# Reading a nanobody's interface with a Rieske domain

The target is a Rieske 2Fe-2S domain-containing protein from Flavobacteriales, possibly just one domain of it: MKHEDLDWIAFSPETQAELARHSEEGFMIIVQQKRVGDIVLTYHNDRWHAMKNRCPHQGFSFVGGRITPAGEIECPIHKYRFNLNDGKEKSQTCPSVPIYPIREEEGRYEIGIKKSIWSFLRF

The binder is a nanobody, and it starts from this sequence: QVQLVESGGGLVQAGGSLRLSCAASGRTSTIVYMGWFRQAPGKEREFVAAIIMSTGNTYYADSVKGRFTISRDNAKNTVYLQMNSLKPEDTAVYYCAATNIYRDPRVESYYGYWGQGTQVTVSS

A model of the two together, with the target as the first chain:
């Protein structure tokens, strides 16, 4: 039995409206998620991507950066680039950025967050 | 949710100066831009200035370049608009606004949070 299953959590109604309205290449919006903190949402190659809004190098926000045509988010401070699909930095000199899968379910976008190991304990 | 509170408006003679303040509270960590819009009687609301909270980069309407300066104090989650060499044409209600969208900061529809507005009146 796999413990890698995700909790699928809907974004707020306000965020849902922004995602529906701004599905365009390179669009970037910052939202807070209760379990994981600040997240950058960006649209690339016809789908939404979600990652932690904290560059692993020195903790700066990705705001001010860009999305490369190769599907990377570029930190505005030191120009490190992280792959939108797996969060890995190209030269592997920085830790990876946490990536969260996005799905559309019943007309709503949801973010996938790994279940806590404690959620499987039964007393 | 983000709340914005403006202060510093008032009556000033042409050529004078005013400094507006806007304090943000609530879930401010998601804010990308804070900025100012203004609306004169009988006119559409227009962009004045904006700043990226994370980098400090600034943007100005052509009509205010060289006279107005936007700045930020991230420790206080506050932005300021220093307005110098004021003209009667600057008379308006000035609104502080914030957005979590990293796109053209001059686009009013991207701003989801607004203050109540503060009146600036420039007499000749």
């Amino acid at each position: 039995m796999k413990h890698e299953d995700l909790d699928w959590i809907a974004f707020s109604p306000e965020t849902q409206a922004e995602l529906a309205r701004h599905s365009e290449e390179g669009f970037m919006i910052i939202v807070q998620q209760k379990r994981v903190g600040d997240i950058v949402l960006t649209y690339h190659n016809d789908r939404w991507h979600a990652m932690k809004n904290r560059c692993p190098h020195q903790g700066f926000s990705f705001v001010g950066g860009r999305i490369t045509p190769a599907g990377e988010i570029e930190c505005p401070i030191h120009k490190y680039r992280f792959n939108l699909n797996d969060g890995k930095e190209k030269s592997q000199t920085c830790p990876s950025v946490p990536i969260y899968p996005i799905r559309e379910e019943e007309g709503r976008y949801e973010i996938g967050i790994k279940k806590s190991i404690w959620s499987f304990l039964r007393f | 949710q983000v709340q914005l509170v403006e202060s510093g408006g008032g009556l000033v003679q042409a050529g004078g100066s005013l400094r507006l303040s806007c304090a943000a509270s609530g879930r401010t960590s998601t804010i990308v831009y804070m900025g100012w819009f203004r609306q004169a009687p009988g006119k559409e609301r227009e962009f004045v200035a904006a700043i990226i909270m994370s980098t400090g980069n600034t943007y100005y309407a052509d009509s205010v370049k060289g006279r107005f300066t936007i700045s930020r104090d991230n420790a206080k989650n506050t932005v300021y608009l220093q307005m110098n060499s004021l003209k009667p044409e600057d008379t308006a209600v000035y609104y502080c606004a914030a957005t979590n969208i990293y796109r053209d900061p001059r686009v009013e529809s991207y701003y989801g949070y607004w203050g109540q507005g503060t009146q600036v009146t420039v007499s000749s």

The site centers on a strand of the target running from Met28 to Gln32. Around it lie Asp38 on another strand, loops carrying Glu24, Phe27, Val63 and Gly64, and a helix bearing Arg21. Residues are numbered sequentially along each chain, without an antibody numbering scheme.

Every structure and every change in binding here comes from computation, and none has been measured. Each variant is compared with the parent sequence, meaning the best design so far.

## Polar contacts in CDR2 and CDR1

What is the verdict on S54G? It is predicted to be detrimental. The binder's Ser54, in CDR2, hydrogen-bonds to the backbone of the target's Val63, and with glycine there the complex cannot be modelled confidently. Glycine removes the hydroxyl and makes the loop more flexible, and either change could be responsible. Serine stays.

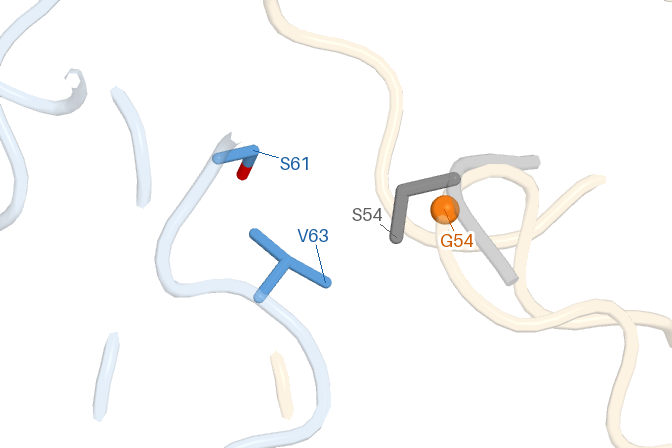
S54G near the target's Ser61 and Val63, with the old side chain in gray, the new one in orange and target residues in blue. Each close-up shows one of several predicted models, with close polar atoms joined by dashes; the text goes by what most predictions agree on, which may be fewer bonds.

Is S29D a good idea or a bad idea for binding? A very bad one, as predicted binding drops steeply. Ser29 in CDR1 hydrogen-bonds to the target's Asp38, and the variant finds no reliable position on the target. Aspartate would replace a hydrogen-bond donor with a negative charge facing another negative charge, which probably explains the loss. The swap is dropped.

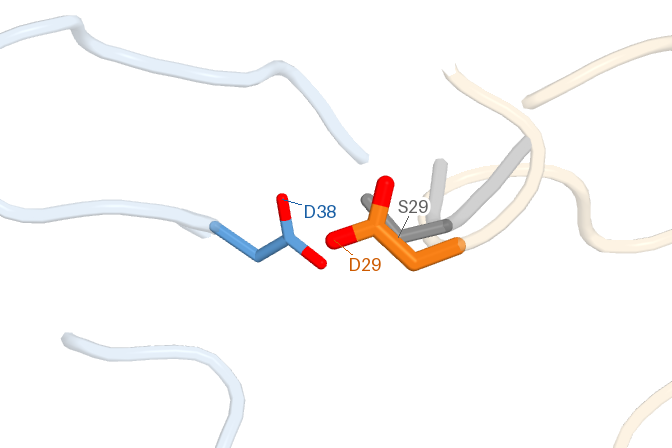
S29D laid onto the earlier design's pose, beside the target's Asp38.

## CDR3 and its surroundings

Might S29D+I101L be expected to bind the target more poorly? Yes, much poorer binding is expected, again without a dependable pose. Besides altering the partner of Asp38, this variant reshapes the binder's Ile101, which rests against the target's Phe27 and Ile29. Since S29D does great harm alone, we cannot judge the leucine. Neither swap is kept.

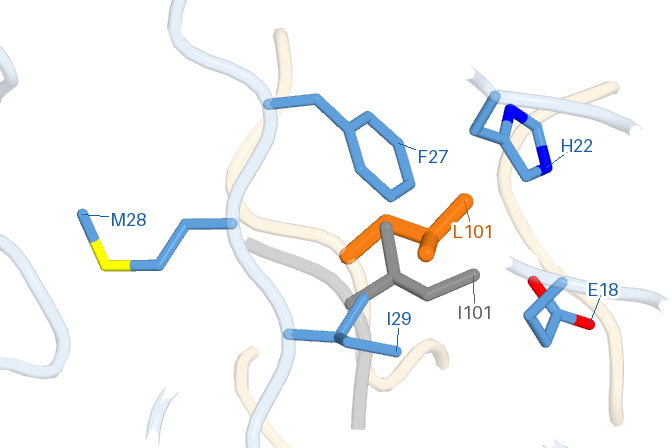
I101L among the target's Glu18, His22, Phe27, Met28 and Ile29.

Would you expect S109G to loosen the binder's hold? No, the modelled hold is about the same. The binder's Ser109 only grazes the target's Arg21, and glycine makes no lasting contact. There seems to be little to lose here, and the parent sequence stands.

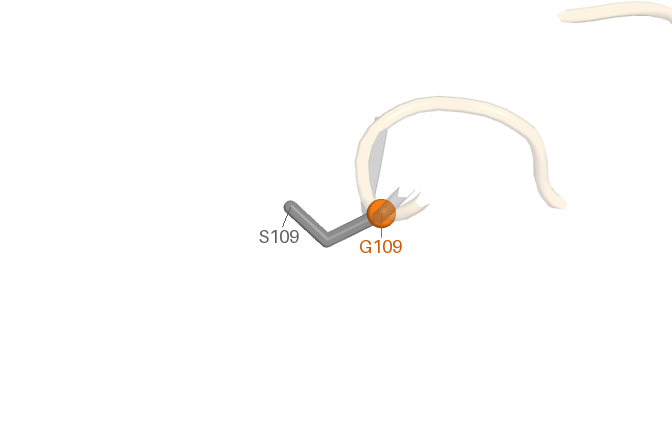
S109G, with no target residue close enough to be drawn.

Would R103S make the binder better? Probably not; the prediction is worse. The binder's Arg103 forms a salt bridge with the target's Glu24, hydrogen-bonds to the backbone of Glu25 and lies against Phe27. With serine, the pose becomes uncertain. So short a side chain presumably cannot replace arginine's reach and charge, and arginine stays.

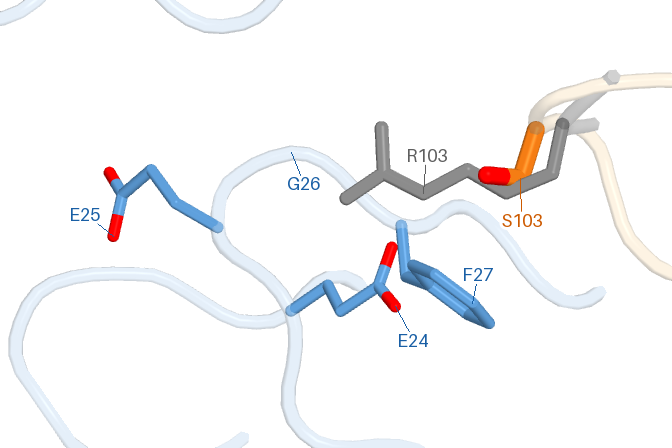
R103S beside the target's Glu24, Glu25, Gly26 and Phe27.

And the verdict on I52F+R103H? It is strongly detrimental in the prediction, with no trustworthy pose. Ile52 in CDR2 only brushes the target's Val63, and phenylalanine adds bulk there. Histidine is shorter than arginine and mostly uncharged, so it is probably a poor partner for Glu24. We cannot divide the blame, and both swaps are discarded.

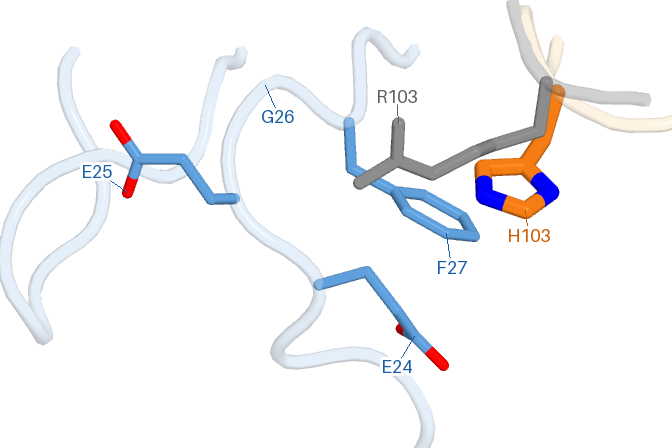
R103H beside the target's Glu24, Glu25, Gly26 and Phe27.

## The rim of the interface

T55M: good idea or bad idea? A good idea, since predicted affinity rises. Thr55 in CDR2 makes glancing contact with the target's Val63, while the longer methionine lightly touches both Val63 and Ile77. A flexible, nonpolar side chain plausibly suits these hydrophobic neighbors.

Contacts shift elsewhere too. The binder's Ile101 gains the target's His22, and its Tyr110 gains Phe27. Its Asn100 leaves Ile29, while Ser54 and Tyr102 lose their hydrogen bonds to the backbones of Val63 and Gly64. This mixture does not clearly explain the gain, though it suggests that the Ser54 bond is dispensable. T55M joins the parent sequence.

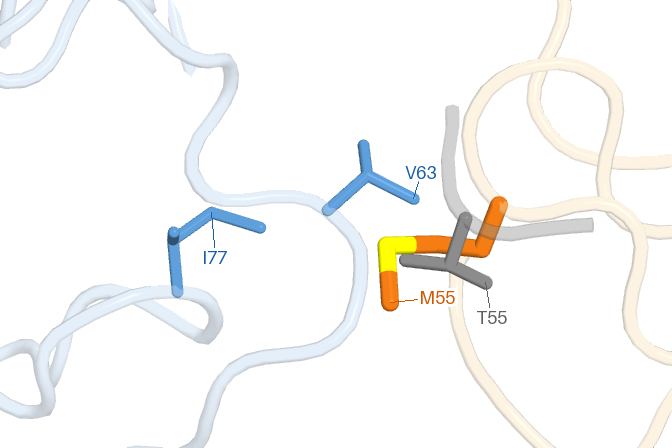
T55M near the target's Val63 and Ile77.

Might Y110K be expected to bind more poorly? No, it is predicted to bind far better. Tyr110 in CDR3 lies against the target's His22 and Phe27. Lysine gives up that packing and forms a salt bridge with Glu18 on the helix, while the binder's Ile101 also moves from His22 to Glu18. The new charge pair appears to outweigh both the lost ring and the nearness of the target's positive Arg21. Y110K is carried forward alongside T55M.

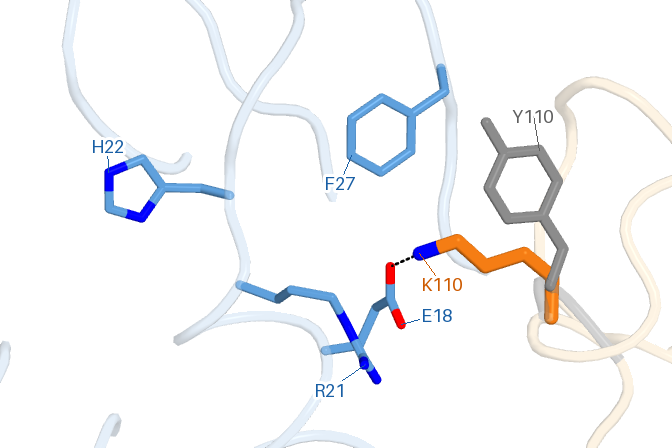
Y110K among the target's Glu18, Arg21, His22 and Phe27.

## Along the target's strand and its flanks

Would you expect T30S to loosen the hold? Yes, the modelled hold loosens. The binder's Thr30, in CDR1, sits against the target's Ile30, Val31 and Gln32, whereas serine reaches only Ile30. The two side chains differ by one methyl group, which seems to fill useful space along the strand. Threonine stays.

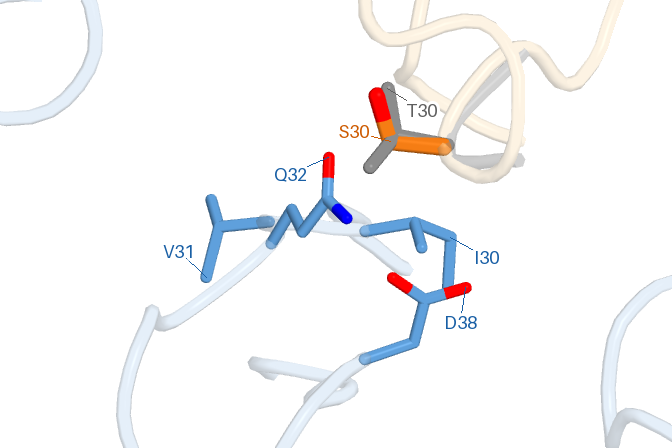
T30S beside the target's Ile30, Val31, Gln32 and Asp38.

Would R103E improve the binder? Probably not; its predicted binding is far worse, and no convincing pose emerges. In the parent sequence, Arg103 still pairs with the target's Glu24 and leans on Phe27. Glutamate would turn that attraction into repulsion, which may be why it does more damage than serine did earlier. The swap is rejected.

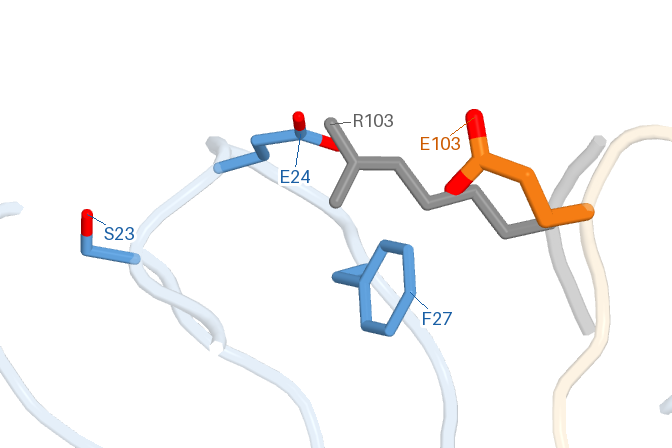
R103E near the target's Ser23, Glu24 and Phe27.

What is the verdict on N100S+Y102F? It is predicted to be highly detrimental, leaving the binder's placement in doubt. In the parent sequence, Asn100 of CDR3 hydrogen-bonds to the backbone of the target's Ile30 through both its main chain and its side chain. Tyr102 makes a main-chain bond with the target's Met28 and nestles against Met28, Val63 and Gly64. Serine may be too short to replace the amide, and phenylalanine lacks tyrosine's hydroxyl. Either or both could matter, and neither is kept.

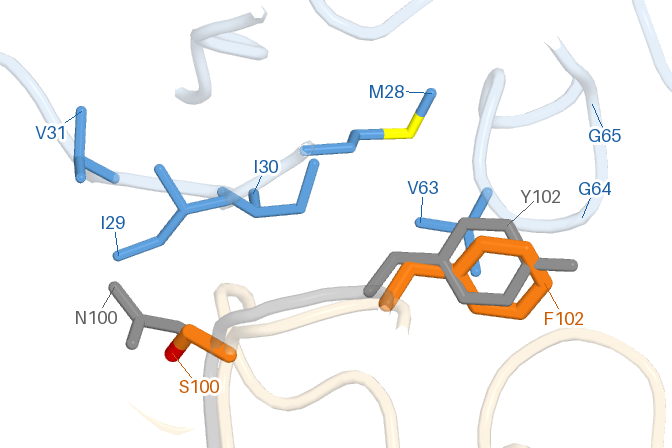
N100S+Y102F with the target's Met28 to Val31 and Val63 to Gly65.

Is R27Y+Y111W a good idea or a bad one? A good one; computed affinity rises. Arg27 in CDR1 touches and hydrogen-bonds to the target's Gln32. Tyrosine still lies against Gln32, but also contacts Asp38 and hydrogen-bonds to it instead. Position 111 in CDR3 has no persistent target contact with either ring.

Elsewhere, the binder's Ile101 loses the target's Ile29, and Arg103 comes near the like-charged Arg21. Tyr27 offers the more visible explanation, but tryptophan could help by shaping its loop, so the credit belongs to the pair. Both enter the parent sequence.

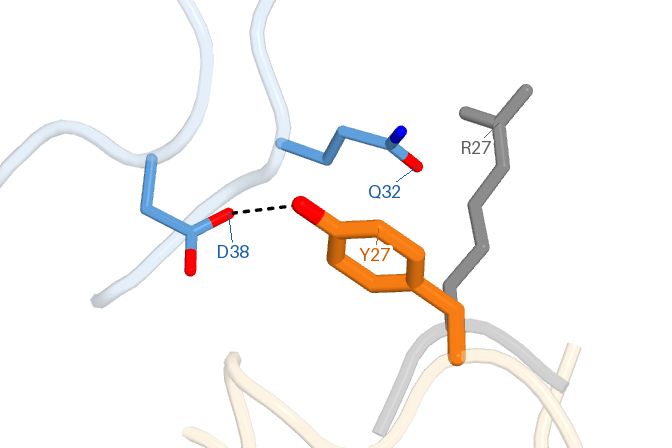
R27Y beside the target's Gln32 and Asp38.

Might Y102V be expected to bind more poorly? Yes, far poorer binding is expected. Valine keeps the main-chain bond and packing with the target's Met28 and picks up Ile30, but it loses tyrosine's contacts with Val63 and Gly64. The binder's Asn100 and Ile101 regain the target's Ile29, Ile101 leaves Glu18, and Arg103 moves away from Arg21. None of this compensates, which suggests that tyrosine's reach from the strand to the neighboring loop matters. Tyr102 stays.

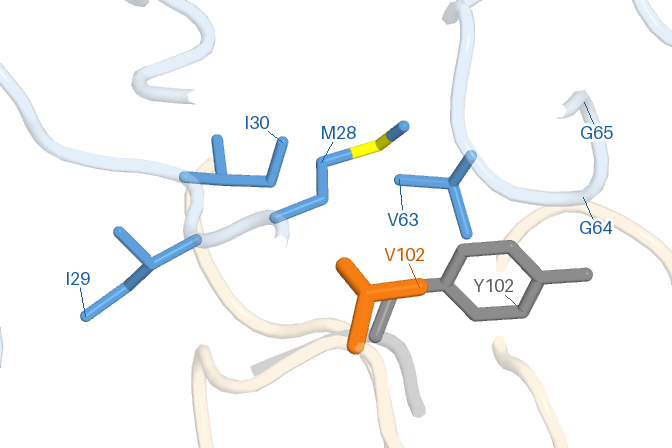
Y102V with the target's Met28 to Ile30 and Val63 to Gly65.

Would you expect T30G+R103N to weaken the grip? Yes, the predicted grip is weaker. Glycine trades Thr30's packing along the strand for faint contact with the target's Ile30 and Asp38. Asparagine keeps Phe27 and avoids the like charge of Arg21, but loses the salt bridge to Glu24. The binder's Ile101 also regains the target's Ile29. Both swaps resemble earlier losses, though their separate costs are unknown, and both are set aside.

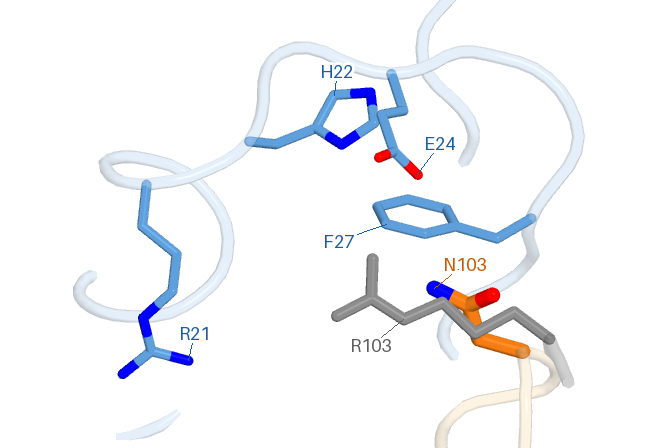
R103N among the target's Arg21, His22, Glu24 and Phe27.

## Facing the helix

Would E108D make the binder better? Probably not; predicted binding looks about the same. Glu108 in CDR3 forms a salt bridge with the target's Arg21, and the shorter aspartate does too. The binder's Ile101 picks up the target's Ile29, while Arg103 loses its bridge to Glu24. That this brings no net penalty hints that arginine's value goes beyond one charge pair. Glu108 stays.

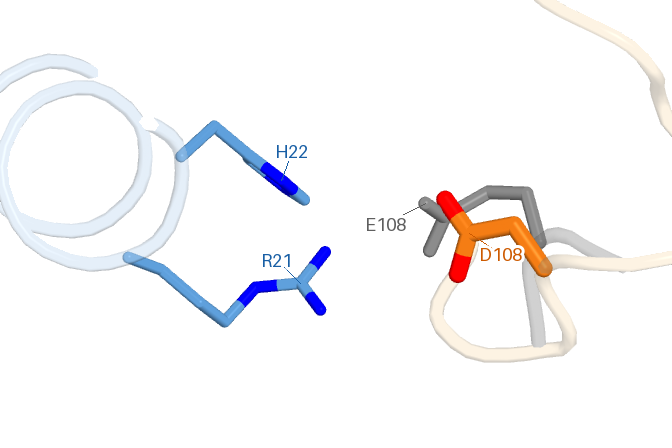
E108D near the target's Arg21 and His22.

## What the target asks of a binder

The best design carries R27Y+T55M+Y110K+Y111W and is predicted to bind far better than the start: QVQLVESGGGLVQAGGSLRLSCAASGYTSTIVYMGWFRQAPGKEREFVAAIIMSMGNTYYADSVKGRFTISRDNAKNTVYLQMNSLKPEDTAVYYCAATNIYRDPRVESKWGYWGQGTQVTVSS

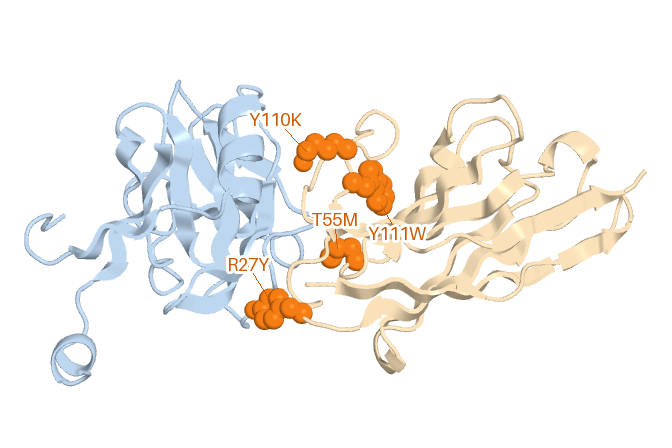
The final complex, with the target in pale blue, the binder in pale orange and side chains that differ from the start as orange spheres.

In this design's confidently modelled interface, the binder's Asn100 and Tyr102 pair with the backbone of the target's strand, and Thr30 and Val32 pack against it. The predictions favor keeping Asn100 and Tyr102 together, with a large ring at 102 reaching Val63 and Gly64, and a threonine at 30. Toward the target's Asp38 they favor neutral hydrogen-bond donors: Ser29, and Tyr27, which is tested only alongside Trp111.

Around this core, they favor a long, positive Arg103 beside the target's Glu24 and Phe27, and either acid at 108 serves opposite Arg21. A nonpolar Met55 suits the rim, where it ends up against the target's Pro76 and Ile77. Lysine at 110 brings the largest single predicted gain, although its bridge to Glu18 is not among the final model's contacts, so the reason remains tentative.

The predictions argue against acids at binder positions 29 and 103, which face acids on the target, and against smaller side chains at 30, 54, 102 and 103.